Mutations in an antibody Fv against a pyridoxamine 5'-phosphate oxidase family protein

The target is a pyridoxamine 5'-phosphate oxidase family protein from a Chloroflexota bacterium.

Target sequence: MTSPRAGRPHMPGYGIATGQEGILPWEWAQKRLENTRNYFVVSSRPDGRPHVMPVWALWLDGLLWFSTARTSTKARNLLANPQISVAVEHGDEAVILEGTAIVEEDHDVLEPVWAAYKAKYEWDVTGESMFFVTPRLVFAFIESSEQFAATATRWRFL

Starting Fv, with heavy chain (HC) and light chain (LC) each numbered sequentially: VH: QVQLVQSGAEVKKPGSSVKVSCKASGGTTRSISVSWVRQAPGQGLEWMGGIVTLSGKANYAQKFQGRVTITADESTSTAYMELSSLRSEDTAVYYCARRDLETSSLSFDYWGRGTLVTVSS VL: DIQMTQSPSTLSASVGDRVTITCRASEGDSNYLAWYQQKPGKAPKLLIYKASNLQSGVPSRFSGSRSGTEFTLTISSLQPDDFATYYCQQKRPGSYTFGGGTKVEIK

Backbone model:
């Protein structure tokens, strides 16, 4: 069980509200994490240069799951440095997740994940290991002159 | 650091049941799976079963199939193991165990302190 | 359920000795084998996971290796804190199996 603590992103000069009024409910972010088709994962190369690539992913049980070849650049980066950022593909209702990515190899754990992946994408990854992302921070922004400053939200996980 | 806090010691009569709880607290309390391991006095470790928290699917060692029920309540970060039709041979320390989410280990990184269950008439 | 044959069941050794403990799986090619240390009255402590990976905080004198279905825990130079019982454990689909244990005693 993890219930994140809601607050405001640190963005001086943007007029971000300081109070609790207008903070988005965590369910707002969860819907977007769940319902987005394409995600961008950001990893760090050994020399620090960023690497960004699109993936298909699942939001299940408070974790973000994605499949990628173990020899891919993003996989090699994450195996060396598990720090990751993930953005949903939509910029007008942006959800950005920061956390750590770990490879899951236990088929008992992966069975429901493979089933959900096939249901979402009609693509069978049964038998593959997958990464799961444990969130530390999540940010949400609504691209609207009326809402941006009032609703900008940051969730912090323990 | 996550800690697994187990319910207290119990004394039971043969034929009854026992339900042991295991609550995660401190650090990251999310789990992917929880296992139960017992150890009779002077004996080795024995895996009883475990549950995958995402699916709620439990798997049991053949020896305990039909007598053990393992459940989890993610809202309270608590797992339970219930053993029925107790016999004197079930006298043991019962441990809960979990893996660390910061490694690719499929091993038990975190253990409770154990719950002594004594079955006597 | 697989069977894990752990040997020896008891081992007498002196401080400074190289100690080797073996587990043999009855079948399979799973590399998900762990080694645990247990002292009387305490919960087991993870030492090695995935056959050869040293758990954080475990002294480097502990190491694990694999040859086929045979897995080995080695303590390169036994220390007083290492007198304990050691268990291997293998993970396979739907199950975990512990070896019978090896008690390491002072000679």
């Amino acid at each position: 069980m993890t219930s994140p603590r809601a607050g405001r992103p640190h963005m001086p000069g943007y007029g971000i509200a300081t109070g609790q009024e207008g903070i988005l409910p965590w369910e707002w972010a969860q819907k977007r994490l769940e319902n987005t088709r394409n995600y961008f994962v950001v990893s760090s190369r050994p020399d620090g240069r960023p690497h960004v690539m699109p993936v298909w992913a699942l939001w299940l049980d408070g974790l973000l799951w994605f499949s990628t070849a173990r020899t891919s650049t993003k996989a090699r980066n994450l195996l060396a440095n598990p720090q990751i950022s993930v953005a949903v593909e939509h910029g007008d209702e942006a959800v950005i997740l920061e956390g750590t990515a770990i490879v899951e190899e236990d088929h008992d754990v992966l069975e429901p994940v493979w089933a959900a992946y096939k249901a979402k994408y009609e693509w069978d990854v049964t038998g593959e290991s997958m990464f799961f992302v444990t969130p530390r921070l999540v940010f949400a922004f609504i691209e609207s002159s009326e809402q941006f400053a009032a609703t900008a939200t940051r969730w912090r996980f323990l | 650091q996550v800690q697994l806090v187990q319910s207290g010691a119990e004394v039971k009569k043969p034929g009854s049941s026992v339900k042991v709880s295991c609550k995660a607290s401190g650090g990251t309390t999310r789990s992917i799976s929880v296992s139960w391991v017992r150890q009779a006095p002077g004996q080795g470790l024995e895996w009883m079963g475990g549950i995958v928290t995402l699916s709620g699917k439990a798997n049991y060692a053949q020896k305990f199939q039909g007598r053990v029920t393992i459940t989890a309540d993610e809202s309270t970060s608590t797992a339970y193991m219930e053993l029925s039709s107790l016999r004197s041979e079930d006298t043991a320390v019962y441990y809960c165990a979990r893996r660390d989410l910061e490694t690719s280990s499929l091993s038990f990184d975190y253990w409770g302190r154990g719950t002594l269950v004594t079955v006597s008439s | 359920d697989i069977q894990m044959t752990q040997s020896p069941s008891t081992l007498s050794a002196s401080v400074g000795d190289r100690v080797t403990i073996t587990c043999r799986a009855s079948e399979g090619d799973s590399n998900y084998l762990a080694w645990y240390q247990q002292k009387p009255g305490k919960a087991p402590k993870l030492l090695i996971y995935k056959a050869s990976n040293l758990q954080s905080g475990v002294p480097s004198r502990f190491s694990g290796s694999r040859s086929g279905t045979e897995f080995t825990l080695t303590i390169s130079s036994l220390q007083p804190d290492d007198f304990a019982t050691y268990y291997c454990q293998q993970k396979r689909p739907g199950s975990y199996t512990f070896g019978g244990g090896t008690k390491v005693e002072i000679k």

All structures and binding outcomes here come from computation, not from experiment.

1. Bearing LC Asp29→Leu, the binder is predicted to bind less strongly. Neither side chain makes a lasting contact with the target from this CDR-L1 position. Elsewhere, HC Thr28 gains contact with target Leu158 and HC Leu101 with target Leu63, while HC Arg30 loses target Gly62 and Leu63, and HC Ile32 also loses Leu63. Nothing local explains these shifts, and the starting Fv remains the working design.

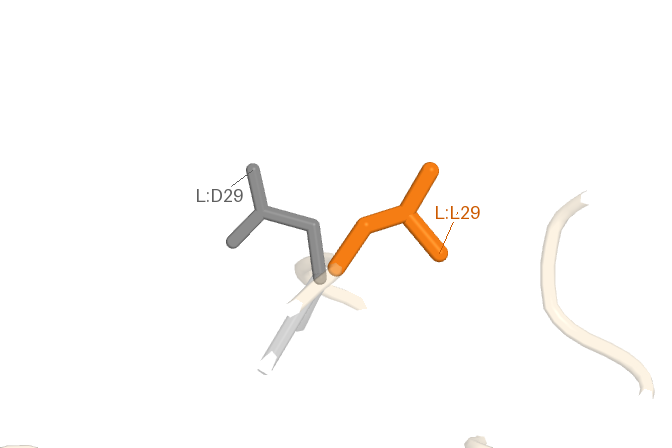
LC Asp29→Leu, with the old side chain gray and the new one orange; target residues, blue in close-ups, are too distant to appear here. Only one of the repeated predictions is pictured each time, with dashes for its possible hydrogen bonds; a bond that most other predictions lack is treated as absent in the text.

2. The predicted effect of HC Ile32→Leu on binding is favorable. In CDR-H1, isoleucine lies against target Leu63, Val109 and Phe132; leucine keeps Val109 and Phe132 and trades Leu63 for Trp65. Moving the branch one carbon outward probably fits this hydrophobic patch better without adding bulk. Leu32 enters the working design.

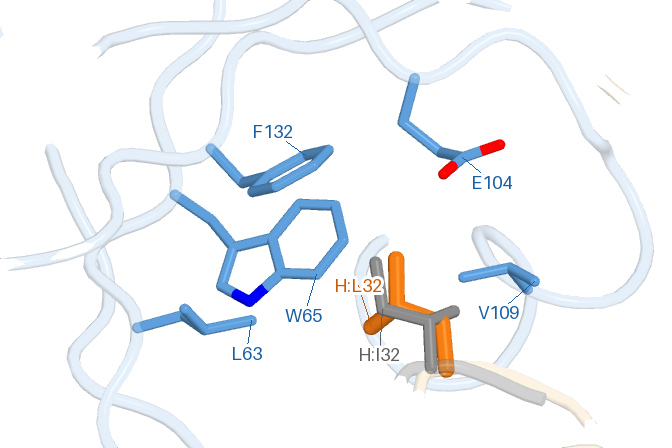
HC Ile32→Leu among target Leu63, Trp65, Val109 and Phe132.

3. Applied to the working design, HC Leu54→Ile is predicted to be about neutral for binding. Both isomers rest on target Leu60, Asp61 and Pro112, so this CDR-H2 site seems fairly indifferent to where the side chain branches. Leu54 stays.

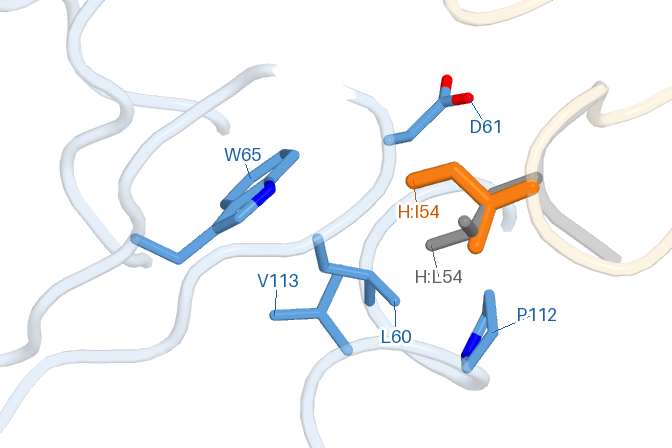
HC Leu54→Ile beside target Leu60, Asp61, Trp65 and Pro112.

4. With HC Leu101→Met, the binder is expected to bind more strongly. Leucine in this CDR-H3 position contacts target Phe132, and methionine reaches target Leu63 as well. Its longer, flexible side chain may cover more of the hydrophobic patch that HC Leu32 also uses. Met101 is carried forward.

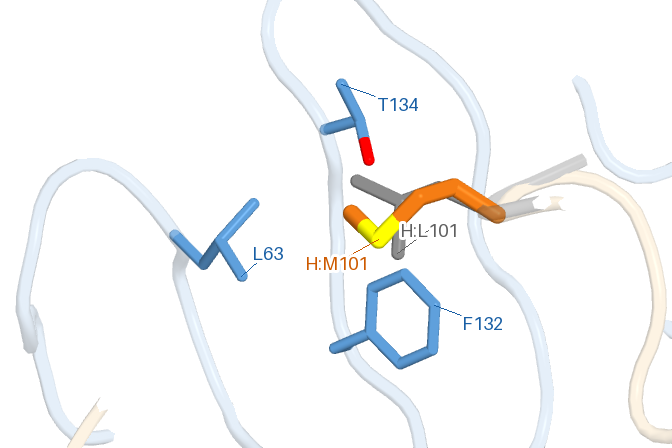
HC Leu101→Met with target Leu63, Phe132 and Thr134.

5. The computed effect of LC Lys91→Arg on binding is strongly detrimental. The CDR-L3 lysine forms salt bridges with target Asp106 and Asp108, whereas arginine holds only Asp106. HC Arg99 gains contact with target Phe132, but HC Lys57 loses its salt bridge to target Glu111 and HC Leu106 leaves target Asp106. Since the charge is conserved, geometry is the likely trouble: a broad guanidinium may not fit where the compact ammonium group does. Lys91 stays.

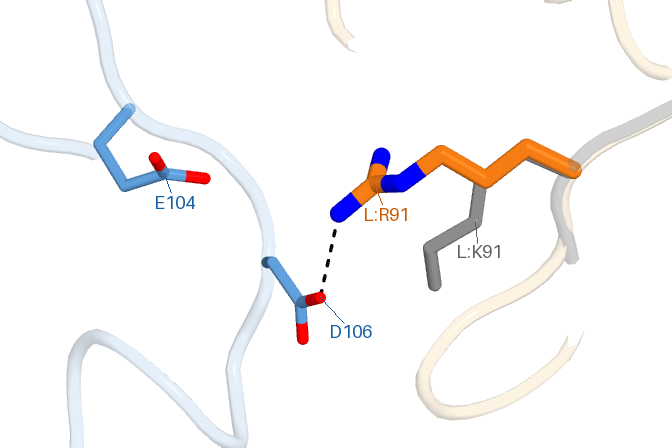
LC Lys91→Arg near target Glu104 and Asp106, with the old binder laid onto the new pose.

6. Applied together, HC Thr28→Asn + HC Leu54→Ile are predicted to be roughly neutral for binding. In CDR-H1, Thr28 only grazes target Leu158, and asparagine brushes it and target Thr134. Ile54 adds target Trp65 to the contacts leucine makes, and HC Ser104 gains a hydrogen bond to the backbone of target Val103. These additions bring no clear benefit, and neither mutation is kept here.

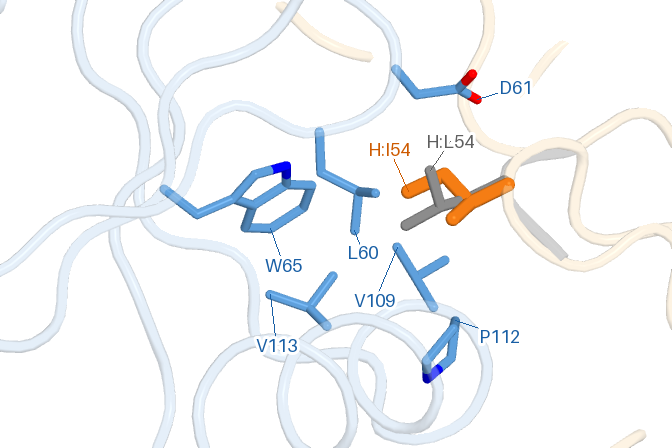
The HC Leu54→Ile site of this mutant, with target Leu60, Asp61, Trp65 and Pro112.

7. Bearing HC Val52→Ile, the binder is predicted to bind with essentially unchanged strength. Either CDR-H2 side chain sits against target Asp108 and Val109. The extra carbon appears to be accommodated without finding a new partner, and the working design keeps valine.

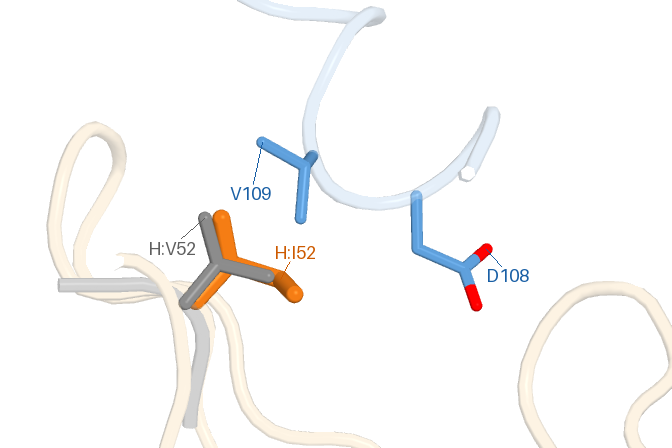
HC Val52→Ile next to target Asp108 and Val109.

8. The modelled effect of HC Leu54→Ile + HC Glu102→Tyr on binding is about neutral. Ile54 again adds target Trp65, and the hydrogen bond from HC Ser104 to target Val103 reappears. In CDR-H3, Glu102 just skims target Ile102, while tyrosine leans on target Thr100. That contact may be too peripheral to matter, and the working design is unchanged.

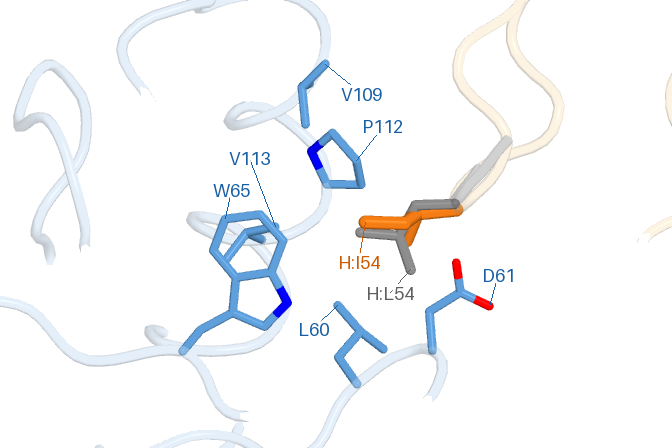
HC Leu54→Ile in this mutant, shown with target Leu60, Asp61, Trp65 and Pro112.

9. Introduced together, HC Ser104→Leu + HC Leu106→His are predicted to be highly detrimental to binding. In the working design's CDR-H3, Ser104 lies lightly against target Ile102, Val103 and Glu105, and Leu106 rests on target Glu105 and Asp106. The mutant cannot be placed reliably on the target, so its contacts are unknown. Added bulk at 104, a polar ring at 106, or both could be responsible, and neither is kept.

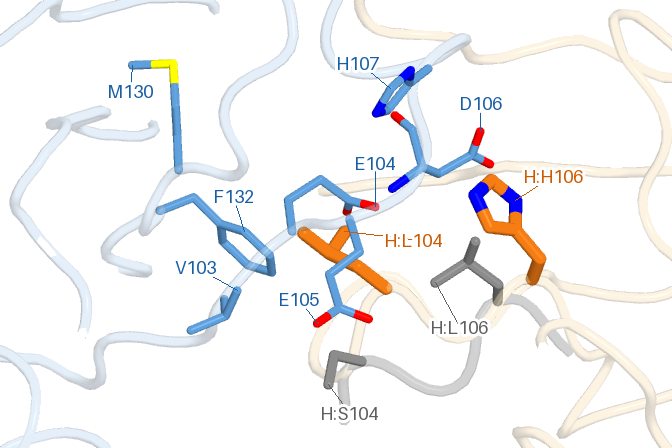
HC Ser104→Leu + HC Leu106→His laid onto the earlier design's pose, near target Val103, Glu104, Glu105 and Asp106.

10. Carrying LC Pro93→Arg, the binder is expected to bind less strongly. The CDR-L3 proline makes only glancing contact with target Asp108, and arginine finds no stable partner despite the acidic surroundings. HC Arg30 loses target Leu63, HC Leu106 loses target Glu105, and the backbone hydrogen bond between framework HC Glu74 and target Met1 disappears. Proline may serve mainly to shape the loop, and it stays.

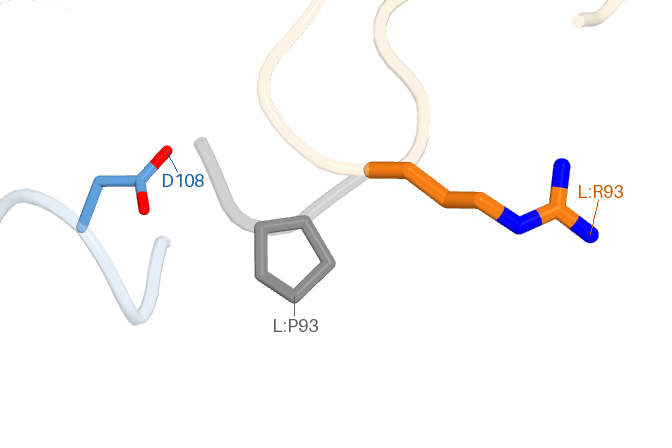
LC Pro93→Arg with target Asp108.

11. The predicted effect of HC Arg30→Asp on binding is severely detrimental. This CDR-H1 arginine donates a hydrogen bond to the backbone of target Asp61 and lies along target Gly62 and Leu63. No dependable binding arrangement emerges for the mutant. Aspartate is short, cannot donate that bond and would bring negative charge toward Asp61, any of which might account for the result. Arg30 is retained.

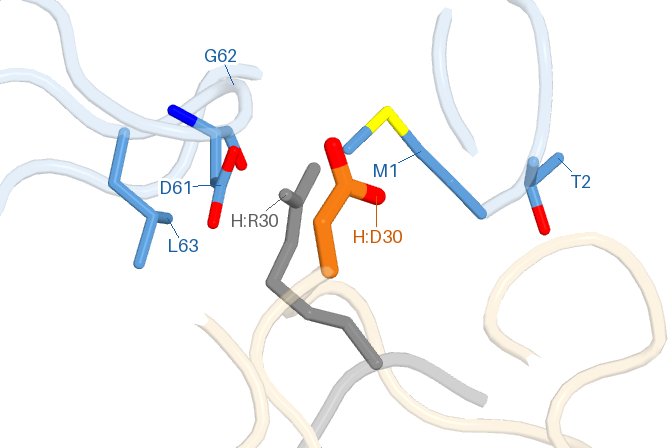
HC Arg30→Asp laid onto the earlier design's pose, beside target Met1, Asp61, Gly62 and Leu63.

12. Applied to the working design, LC Lys91→Gln is predicted to be very damaging to binding. Glutamine gives up the salt bridges to target Asp106 and Asp108 and makes no persistent contact of its own. New hydrogen bonds join HC Asn59 to target Asp108 and LC Tyr96 to target Asp106, and LC Pro93 meets target His107, but HC Glu74 loses target Met1 and HC Leu106 loses target Glu105. Taken with the arginine mutant, this suggests that the site needs both the charge and the shape of lysine, which stays.

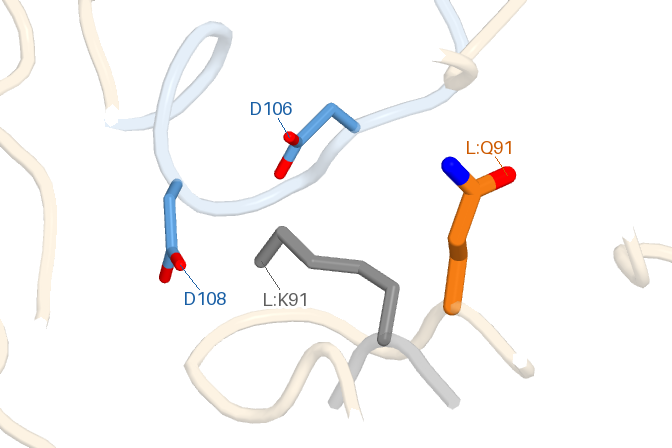
LC Lys91→Gln with target Asp106 and Asp108.

13. Bearing LC Gly94→Ile, the binder is computed to bind less strongly. The backbone of this CDR-L3 glycine hydrogen-bonds to target Asp108, which isoleucine merely brushes. HC Arg99 gains a salt bridge to target Asp106 and HC Ser104 a hydrogen bond to target Val103, but LC Lys50 and HC Leu106 let go of target Glu105, and HC Glu74 of target Met1. A β-branched residue probably disfavors the backbone conformation that glycine adopts. Gly94 stays.

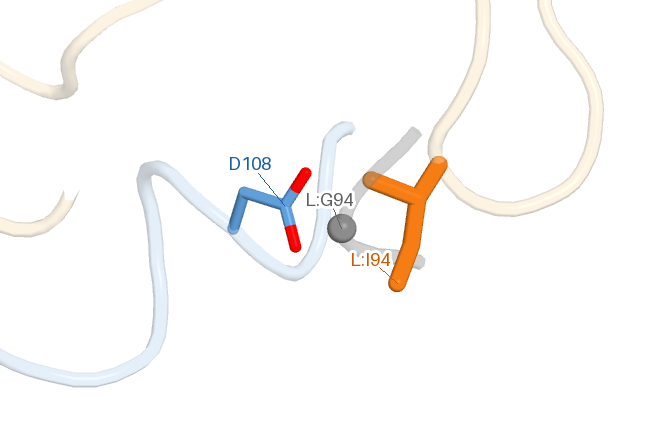
LC Gly94→Ile beside target Asp108.

14. The modelled effect of HC Ser104→Leu alone on binding is strongly detrimental. Serine's light contacts with target Ile102, Val103 and Glu105 give way to no consistent contact for leucine. The Fv shifts on the target, with HC Met101 losing target Phe132 and HC Leu106 losing target Glu105. There seems to be too little room for leucine, which could also explain mutant 9 without telling us anything about the histidine there. Ser104 stays.

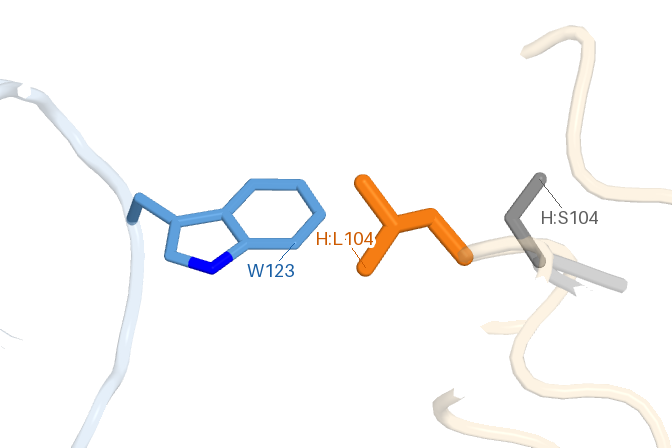
HC Ser104→Leu near target Trp123, with the old binder laid onto the new pose.

15. Applied together, HC Thr28→Asn + HC Asp109→Tyr are predicted to be beneficial for binding. Position 28 exchanges a faint contact with target Leu158 for one with target Thr134, and position 109 in CDR-H3 has no regular target partner before or after. The contacts do not explain the gain. Removing a negative charge may help against this acidic surface, or tyrosine may support the loop, but neither mutation is tested alone. Both join the working design.

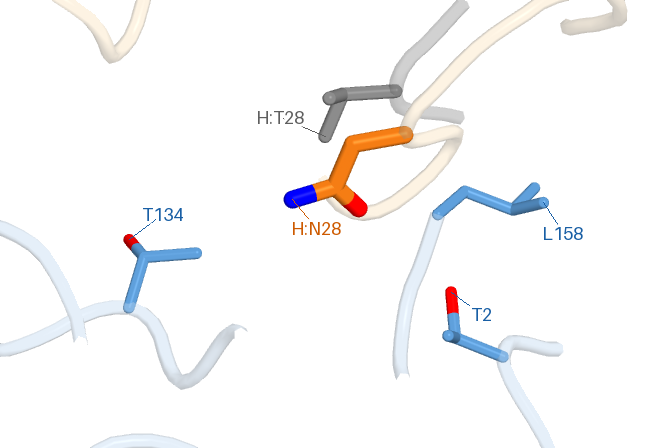
The HC Thr28→Asn site, with target Thr2, Thr134 and Leu158.

16. With HC Leu32→Met + HC Leu54→Asp, the binder is expected to bind far less strongly. Met32 preserves leucine's contacts with target Trp65, Val109 and Phe132. Asp54 loses target Leu60 and Pro112 and sets its carboxylate close to target Asp61. Repulsion and lost hydrophobic contact at 54 are the likelier cause, although a cost from methionine cannot be excluded. Both leucines stay.

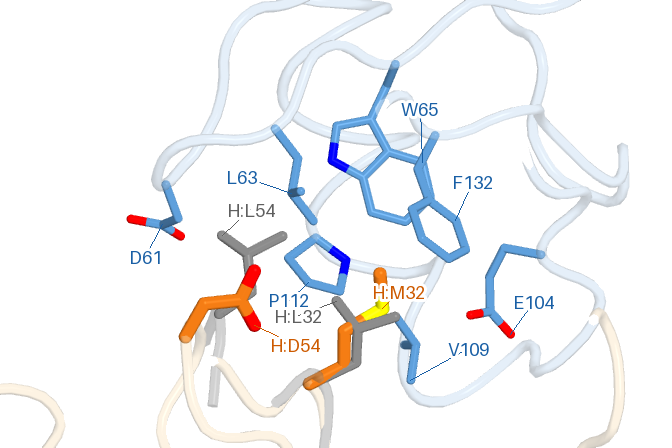
HC Leu32→Met + HC Leu54→Asp among target Asp61, Trp65, Val109, Pro112 and Phe132.

17. The predicted effect of HC Leu32→Gly + HC Ser104→Asp on binding is severely detrimental. Glycine abandons target Trp65 and Phe132 and scarcely reaches target Val109. Ser104, by now resting on target Val103, becomes a negative charge near target Glu105. HC Arg30 also loses its hydrogen bond to target Asp61 and its contact with target Leu63, and HC Glu74 parts from target Met1. An emptied hydrophobic site and charge repulsion may both contribute, and neither mutation is kept.

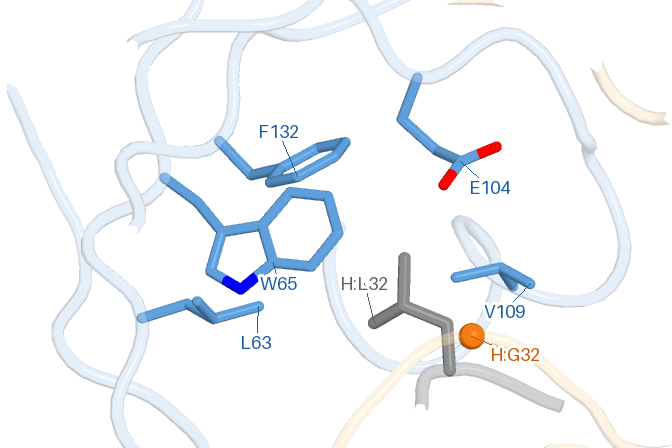
The HC Leu32→Gly site, with target Leu63, Trp65, Val109 and Phe132.

The best design overall is mutant 15, which carries HC Thr28→Asn + HC Ile32→Leu + HC Leu101→Met + HC Asp109→Tyr. It is predicted to bind far better than the starting Fv, and its interface is modelled with confidence.

Final sequence: VH: QVQLVQSGAEVKKPGSSVKVSCKASGGNTRSLSVSWVRQAPGQGLEWMGGIVTLSGKANYAQKFQGRVTITADESTSTAYMELSSLRSEDTAVYYCARRDMETSSLSFYYWGRGTLVTVSS VL: DIQMTQSPSTLSASVGDRVTITCRASEGDSNYLAWYQQKPGKAPKLLIYKASNLQSGVPSRFSGSRSGTEFTLTISSLQPDDFATYYCQQKRPGSYTFGGGTKVEIK

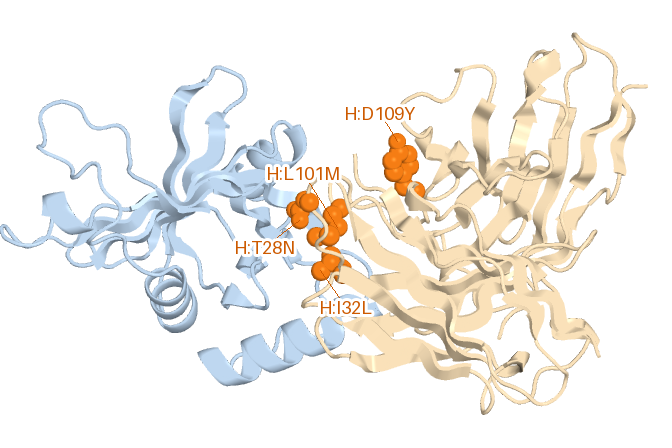
The whole final complex, with the target pale blue, the binder pale orange and the side chains that differ from the start as orange spheres.

The predictions favor a binder that covers the target's hydrophobic patch with medium-sized nonpolar side chains. Leucine at HC 32 meets target Trp65, Val109 and Phe132, and methionine at HC 101 shares Phe132. Leucine or isoleucine serves at HC 54 against target Leu60 and Pro112, as does valine or isoleucine at HC 52. HC Asn28 and Tyr109 are favored as a pair, for reasons the contacts leave open.

Around that patch, they favor positive charges placed precisely against the target's acids. LC Lys91 bridges target Asp106 and Asp108, and in the final model HC Arg30 engages both the backbone and the side chain of target Asp61. HC Arg99, LC Lys50 and HC Lys57 pair with target Glu104, Glu105 and Glu111 respectively, though no mutant tests them directly.

The models also prefer a small, uncharged serine at HC 104 and the original LC Asp29, Pro93 and Gly94, so a residue with little side-chain contact is not necessarily free to change. They argue against replacing LC Lys91, even with arginine, and against leucine's bulk at HC 104. New acids near target Asp61 or Glu105 and removal of the HC 32 side chain also look unfavorable, though much of that evidence comes from paired mutations.